Researcher: The target is a nuclear transport factor 2 family protein from Pseudomonadota: MQIQNHSDAVLIRTARAAQTAAIATGDFQAVASFWTEDITVRRALGQAVQGVKEALAALQPDDASVVPLVYQRETESVDVSADGLLAFEVGRWVGHPGEVQASPVIGGRYAAQWVKQDGRWRIRAEIFVALGKT

The starting design is an antibody Fv: VH: EVQLVESGGGLVQPGGSLRLSCAASGFTSSNKYSHWVRQAPGKGLEWVAYINAKYGETSYADSVKGRFTISADTSKNTAYLQMNSLRAEDTAVYYCARESSSGWFIDFIAYWGQGTLVTVSS VL: DIQMTQSPSSLSASVGDRVTITCRASQSIDFYLAWYQQKPGKAPKLLIYSALLLLSGVPSRFSGSGSGTDFTLTISSLQPEDFATYYCQQSEEYPLTFGQGTKVEIK

The two are predicted to dock like this:
Amino acid sequence: MQIQNHSDAVLIRTARAAQTAAIATGDFQAVASFWTEDITVRRALGQAVQGVKEALAALQPDDASVVPLVYQRETESVDVSADGLLAFEVGRWVGHPGEVQASPVIGGRYAAQWVKQDGRWRIRAEIFVALGKT
Amino acid sequence: EVQLVESGGGLVQPGGSLRLSCAASGFTSSNKYSHWVRQAPGKGLEWVAYINAKYGETSYADSVKGRFTISADTSKNTAYLQMNSLRAEDTAVYYCARESSSGWFIDFIAYWGQGTLVTVSS
Amino acid sequence: DIQMTQSPSSLSASVGDRVTITCRASQSIDFYLAWYQQKPGKAPKLLIYSALLLLSGVPSRFSGSGSGTDFTLTISSLQPEDFATYYCQQSEEYPLTFGQGTKVEIK
Repeated sequence: MQIQNHSDAVLIRTARAAQTAAIATGDFQAVASFWTEDITVRRALGQAVQGVKEALAALQPDDASVVPLVYQRETESVDVSADGLLAFEVGRWVGHPGEVQASPVIGGRYAAQWVKQDGRWRIRAEIFVALGKT
Repeated sequence: EVQLVESGGGLVQPGGSLRLSCAASGFTSSNKYSHWVRQAPGKGLEWVAYINAKYGETSYADSVKGRFTISADTSKNTAYLQMNSLRAEDTAVYYCARESSSGWFIDFIAYWGQGTLVTVSS
Repeated sequence: DIQMTQSPSSLSASVGDRVTITCRASQSIDFYLAWYQQKPGKAPKLLIYSALLLLSGVPSRFSGSGSGTDFTLTISSLQPEDFATYYCQQSEEYPLTFGQGTKVEIK
């Protein structure tokens, strides 16, 4: 029986990609499953959010007059703590109007703190910075 | 459908008071900033004040500081502007405005009411 | 306070013209810039947010560019409904400040 092993860095890259896909499909319950309850986010061009309730509200449009950007995030590196319970992710992000095939209109970089809770990696904190057109 | 409706404008003498209301409907969250922006007749736009209803955080333009007070009632989805010690230069159409976001990275002022006229003259 | 200076204050143009309006901030505002259209007796209407991003439902003939201190609103082919006053607005810091406006009139 062959056992497939995944490093913590691979698990975090996979979780980031899965969360990105859940955002794109509007599966906000799935999106929230990747956060700790006390998630904090410094948004790129918006107010910071604290906690899952605020983070979910920031993802949901107030009406249909705002076409949300489709965000892509790509992990560049993951550093895992010696005890395997904390991680530091750095990556880049881009925003596409309406769909990923459209040319990106804005992008930048991000950093995130991950924590391992009950054997699962969850995001505790994120910082996003807008750097302009990519 | 989201709406912002201002009320409470009218004619008042210098030194008088008025209370403006901004009733919001169709919004899914009260976490975003609400703003008052005014426009004197034939002039440009001037930001007046904001409130973050969740935290009670407020800020005011220097021209109104100490005379105007912004507040909110989250149970009624309504923001208020109490205007005291009114002056002729406060004559303007007062708009309430509210932020929206483009997903979770970017906020901006997207929604504006129709405005309510405040005239301060003797 | 961050001062926003628009140029020109007014312009006359014909339907089909390319119109360019500029906005200069007294210090860097990164991408914290919005463009509004206002017609007489109406509230401002948002066109462009974050300097670059077109609000849904705004015609594609409108575009925004710039970052830092210098920003441009472009109308690629002016239409009859585009005759209005246009304002830029920064949100990098409070107080929020607007440009003085650019009135686009029928030639």

How does it sit on the target?

Modeller: All structures and binding effects here come from prediction, not laboratory measurement. With each chain numbered sequentially, heavy CDR-H3 makes the central contacts. Heavy W104 and F105 rest among hydrophobic target residues, and heavy D107 forms a salt bridge with target R43. Light F31 and Y32 lie against target L45.

Researcher: What does heavy K32L do?

Modeller: This CDR-H1 lysine only grazes target A57 and D62. Leucine is predicted to weaken binding, so the starting design stays. No reliable pose emerges, but a positive charge may suit the neighbourhood of acidic D62 better than a hydrocarbon does.

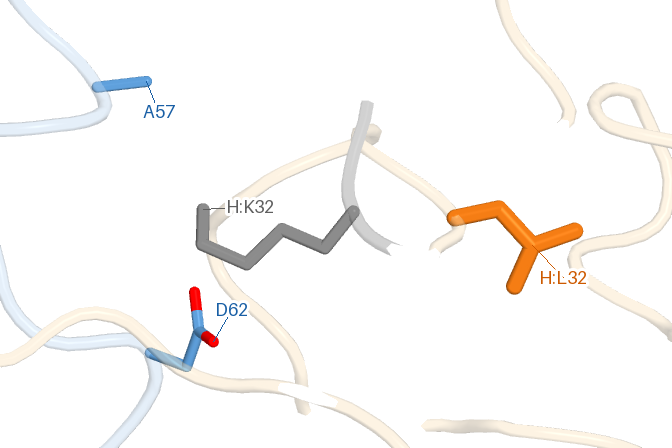
Heavy K32L near target A57 and D62, with the old side chain gray, the new one orange and target residues blue. Dashes in these pictures mark polar contacts in a single prediction; the discussion ignores those that don't recur across predictions.

Researcher: And light Y49W?

Modeller: This framework tyrosine makes marginal contact with target L69. Tryptophan scores below the starting design and is dropped. Its placement is uncertain, so the contacts offer no explanation.

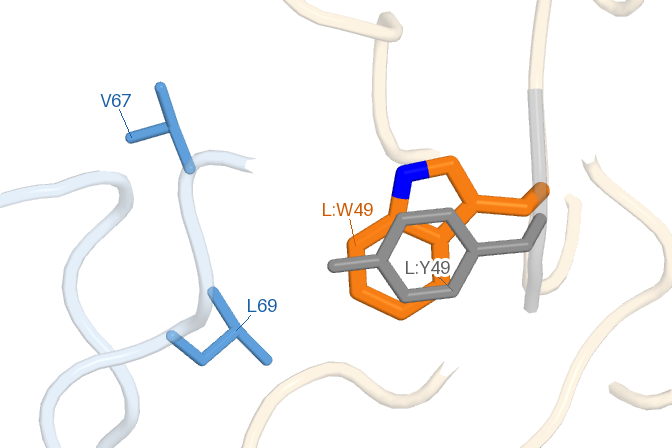
Light Y49W with target V67 and L69.

Researcher: What about heavy I106E?

Modeller: This CDR-H3 isoleucine rests against target L45 and the target's own I106. Glutamate is predicted to weaken binding, and isoleucine stays. There is no dependable pose, though placing a charge between hydrophobic side chains is probably costly.

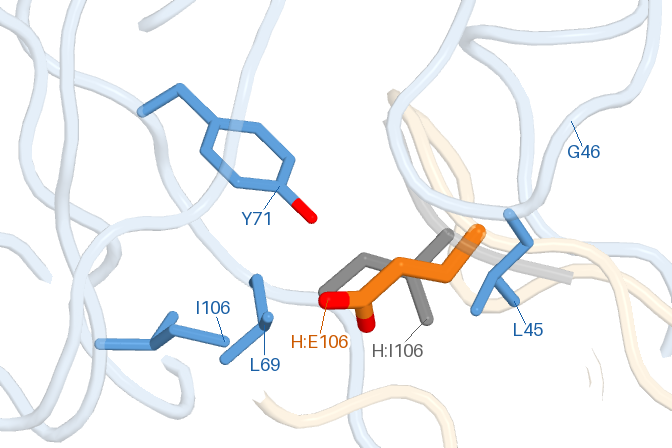
Heavy I106E with target L45, L69, Y71 and I106.

Researcher: How does heavy Y55R fare?

Modeller: The CDR-H2 tyrosine lies against target E54 and hydrogen bonds to it. Arginine is predicted to strengthen binding, giving the best design so far. It forms a salt bridge with E54 and a hydrogen bond to the backbone of target A48, so its charge and reach both plausibly help.

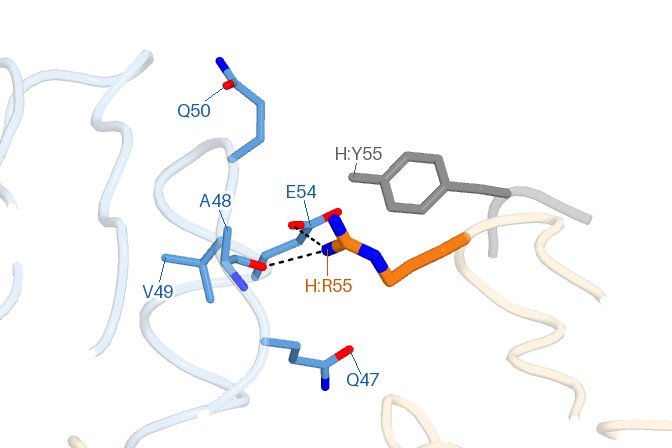
Heavy Y55R with target A48, Q50 and E54.

Researcher: On that background, what does heavy G103E do?

Modeller: This CDR-H3 glycine lightly brushes target R43, A58, P68 and Y71. Glutamate scores below the best design so far and is discarded. The complex cannot be placed with confidence; there may simply be little room for a side chain here.

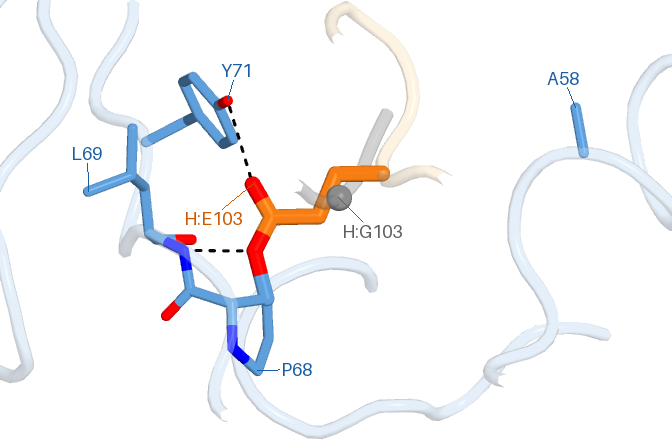
Heavy G103E with target A58, P68, L69 and Y71.

Researcher: What happens with light Y32R?

Modeller: The CDR-L1 tyrosine touches target L45 and hydrogen bonds to the backbone of target A44. Arginine scores above the best design so far and is carried forward. It makes the same contacts, so they do not explain the gain. Elsewhere, heavy K32 no longer sits close to target R43, which may ease repulsion between like charges.

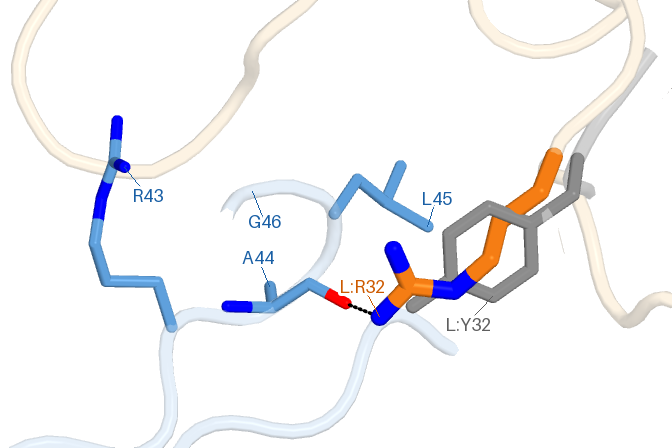
Light Y32R with target R43, A44, L45 and G46.

Researcher: And heavy S102A?

Modeller: This CDR-H3 serine hydrogen bonds to the backbone of target L69, while its own backbone bonds to target Y71. Alanine scores about level, so serine stays. Alanine keeps the Y71 bond and packs against L69 instead of bonding to it, suggesting that the hydroxyl is dispensable.

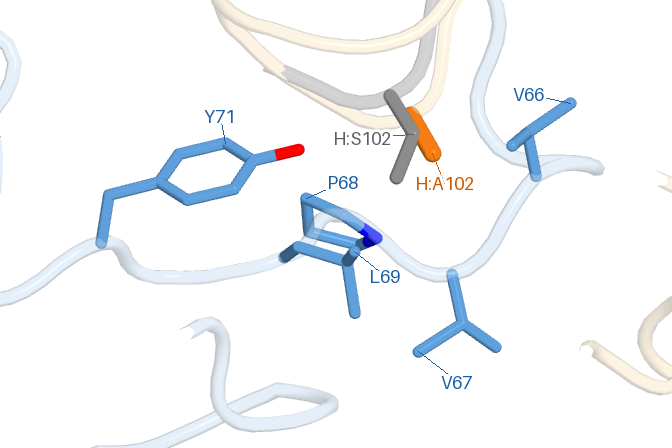
Heavy S102A with target P68, L69 and Y71.

Researcher: The next step is heavy D107Y. What follows?

Modeller: Besides pairing with target R43, the aspartate contacts target G46 and bonds to the backbone at target L45 and Q47. Tyrosine is predicted to weaken binding greatly and is rejected. No trustworthy pose results, but a bulky neutral ring cannot replace the salt bridge and probably fits poorly against this loop.

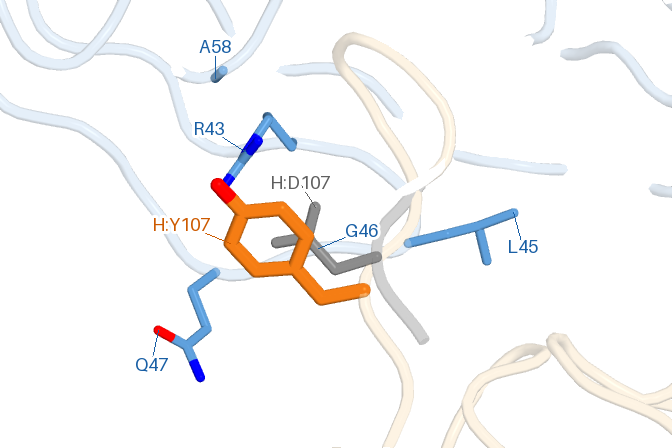
Heavy D107Y with target R43, L45, G46 and Q47.

Researcher: What about heavy R55Y, now that light R32 is present?

Modeller: The arginine holds its salt bridge to target E54 and its bond to the target A48 backbone. Restoring tyrosine scores below the best design so far, so arginine remains. Tyrosine merely rests against E54, which supports the idea that arginine's polar contacts matter.

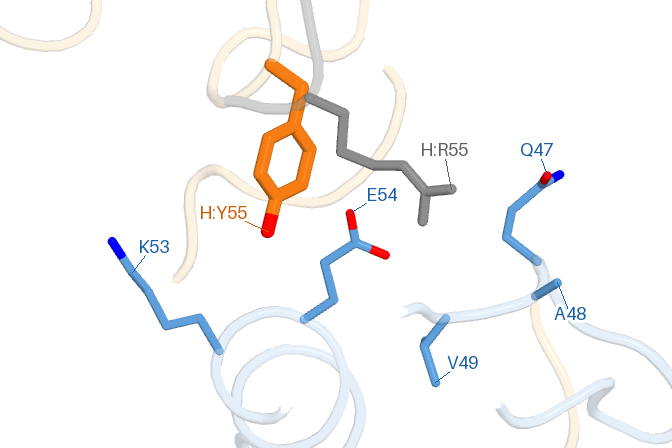
Heavy R55Y with target A48, K53 and E54.

Researcher: And heavy S102P?

Modeller: The serine still bonds to target L69 and Y71. Proline is predicted to weaken binding and is set aside. It packs against target P68 and L69 and makes a backbone bond with L69, but the Y71 bond disappears. Since alanine keeps that bond without penalty, its loss or proline's rigidity is the likely cost.

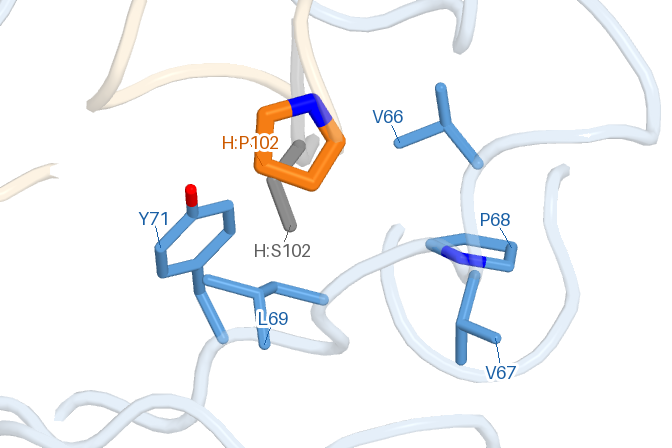
Heavy S102P with target P68, L69 and Y71.

Researcher: What does light L52T do?

Modeller: This CDR-L2 leucine leans on target K133. Threonine scores below the best design so far, so leucine stays. Threonine has no consistent target contact, perhaps being too short to reach the lysine's hydrocarbon stem.

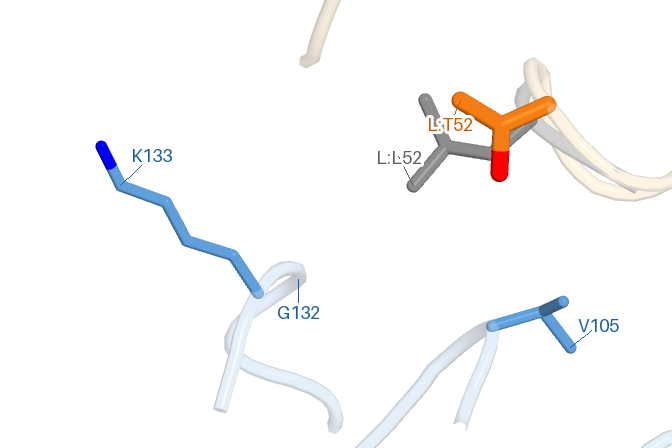
Light L52T with target V105, G132 and K133.

Researcher: How about heavy F105L?

Modeller: The phenylalanine sits against target Y71, W93 and F128, with backbone bonds to target L45 and G46. Leucine is predicted to strengthen binding greatly and joins the best design so far. It keeps those contacts, adding packing against target R43 and a backbone bond with target A44. Heavy I106 also regains contact with target I106. The smaller side chain may let the loop settle more snugly while still occupying the aromatic pocket.

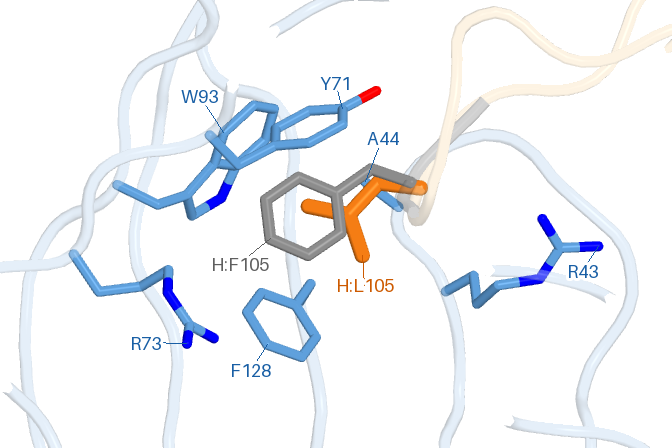
Heavy F105L with target R43, A44, Y71, W93 and F128.

Researcher: And next door, heavy W104L?

Modeller: The tryptophan spans target W35, V41, A55, A58, L59 and Y71, and its backbone bonds to target R43. Predicted binding is essentially unchanged, and tryptophan is retained. Leucine keeps only the R43 bond and the A55 contact. The contacts do not readily explain this tolerance, though new packing by heavy R55, S101 and D107 may compensate.

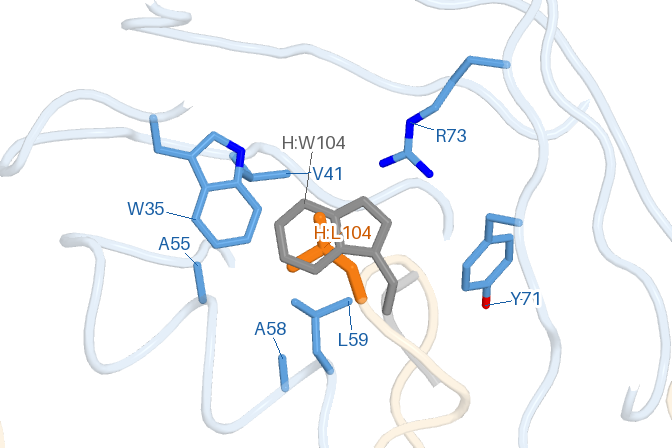
Heavy W104L with target W35, V41, A55, A58, L59 and Y71.

Researcher: What about heavy G26Y + light L52V?

Modeller: The glycine just reaches target D63, and the leucine lies on target K133. Together the changes score below the best design so far, and neither is kept. Tyrosine packs against target D62 and D63 and bonds to the D62 backbone, while valine only skims target V105 and K133. That looser contact echoes the threonine result, but neither change can be blamed alone.

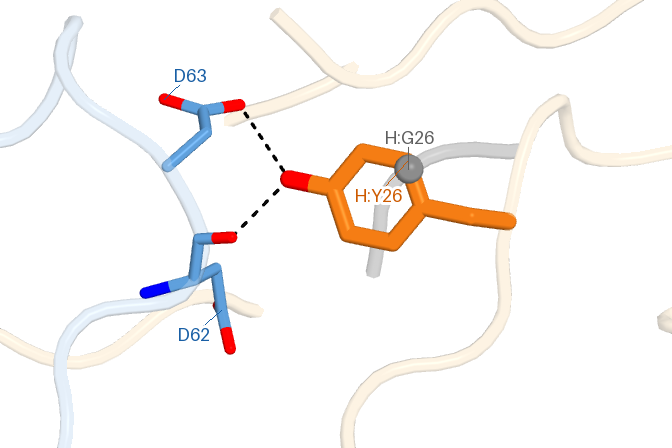
Heavy G26Y with target D62 and D63.

Researcher: How does light S50I fare?

Modeller: This CDR-L2 serine has only a glancing contact with target L45. Isoleucine scores far below the best design so far and is dropped. It does pack against L45, but heavy I106 and light L53 both lose contact with target I106. The added bulk may push neighbouring surfaces apart.

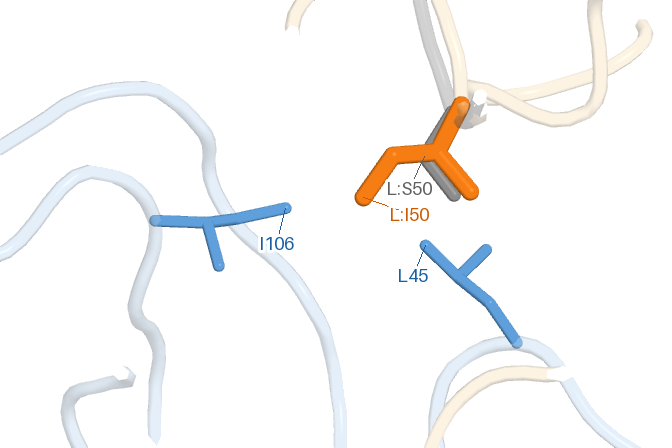
Light S50I with target L45 and I106.

Researcher: And heavy N31L + heavy A110H?

Modeller: The CDR-H1 asparagine grazes target Q47, E54 and A57, while the CDR-H3 alanine has no lasting target contact. The pair is predicted to strengthen binding, and both changes are kept. Leucine makes no persistent contact, and histidine only brushes target V66. However, heavy T28 and S29 gain hydrogen bonds with target D62, so the benefit may come from a shift in CDR-H1. Which change is responsible is unresolved.

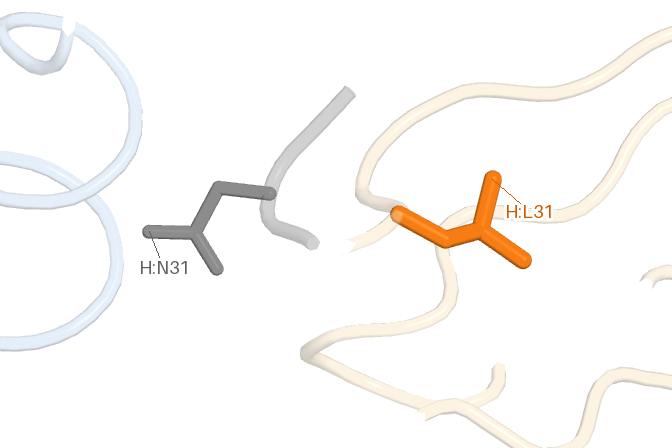
Heavy N31L, with the old binder laid onto the new pose and no target residue near enough to draw.

Researcher: What does light L52H do?

Modeller: The leucine still rests on target K133. Histidine scores about the same, so leucine stays. Histidine trades that packing for a hydrogen bond to the backbone of target V105. Alongside threonine and valine, this suggests that reaching the target matters more here than the kind of contact.

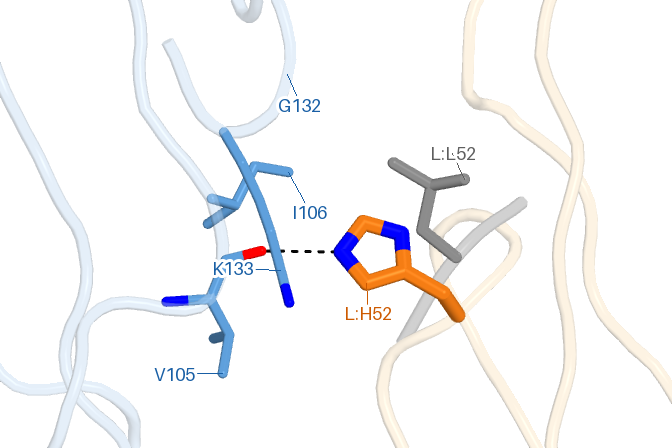
Light L52H with target V105, I106, G132 and K133.

Researcher: Which design is best overall?

Modeller: It carries heavy N31L + Y55R + F105L + A110H with light Y32R, scores far above the start and has a confidently predicted interface. Its sequence is: VH: EVQLVESGGGLVQPGGSLRLSCAASGFTSSLKYSHWVRQAPGKGLEWVAYINAKRGETSYADSVKGRFTISADTSKNTAYLQMNSLRAEDTAVYYCARESSSGWLIDFIHYWGQGTLVTVSS VL: DIQMTQSPSSLSASVGDRVTITCRASQSIDFRLAWYQQKPGKAPKLLIYSALLLLSGVPSRFSGSGSGTDFTLTISSLQPEDFATYYCQQSEEYPLTFGQGTKVEIK

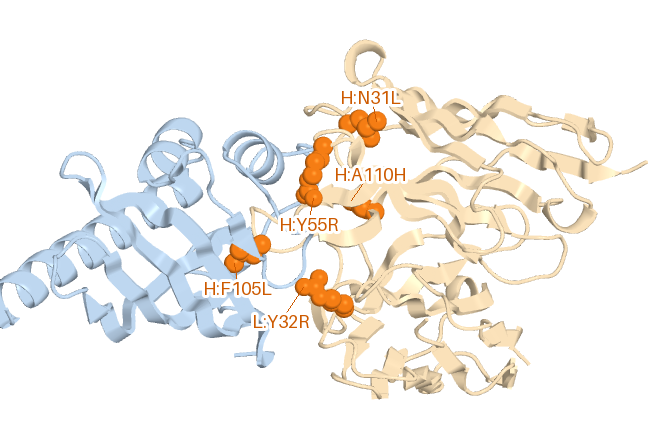
The whole final complex, with the target pale blue, the binder pale orange and side chains that differ from the start as orange spheres.

Researcher: So what does this target want from a binder?

Modeller: The predictions favor a heavy CDR-H3 that bonds backbone to backbone with the target loop from A44 to G46. They prefer leucine over phenylalanine at heavy 105, a hydrophobic residue at heavy 106, and aspartate at heavy 107 facing target R43. Heavy 104 accepts tryptophan or leucine, and heavy 102 serine or alanine.

Around that core, they favor arginine at heavy 55 for target E54, arginine at light 32 beside target A44 and L45, and a side chain at light 52 long enough to reach the target. Heavy L31 and H110 are supported only as a pair.

They disfavor glutamate at heavy 103 or 106, proline at heavy 102, leucine at heavy 32 and tryptophan at light 49. The largest predicted penalties come from replacing heavy D107 with tyrosine and enlarging light S50 to isoleucine.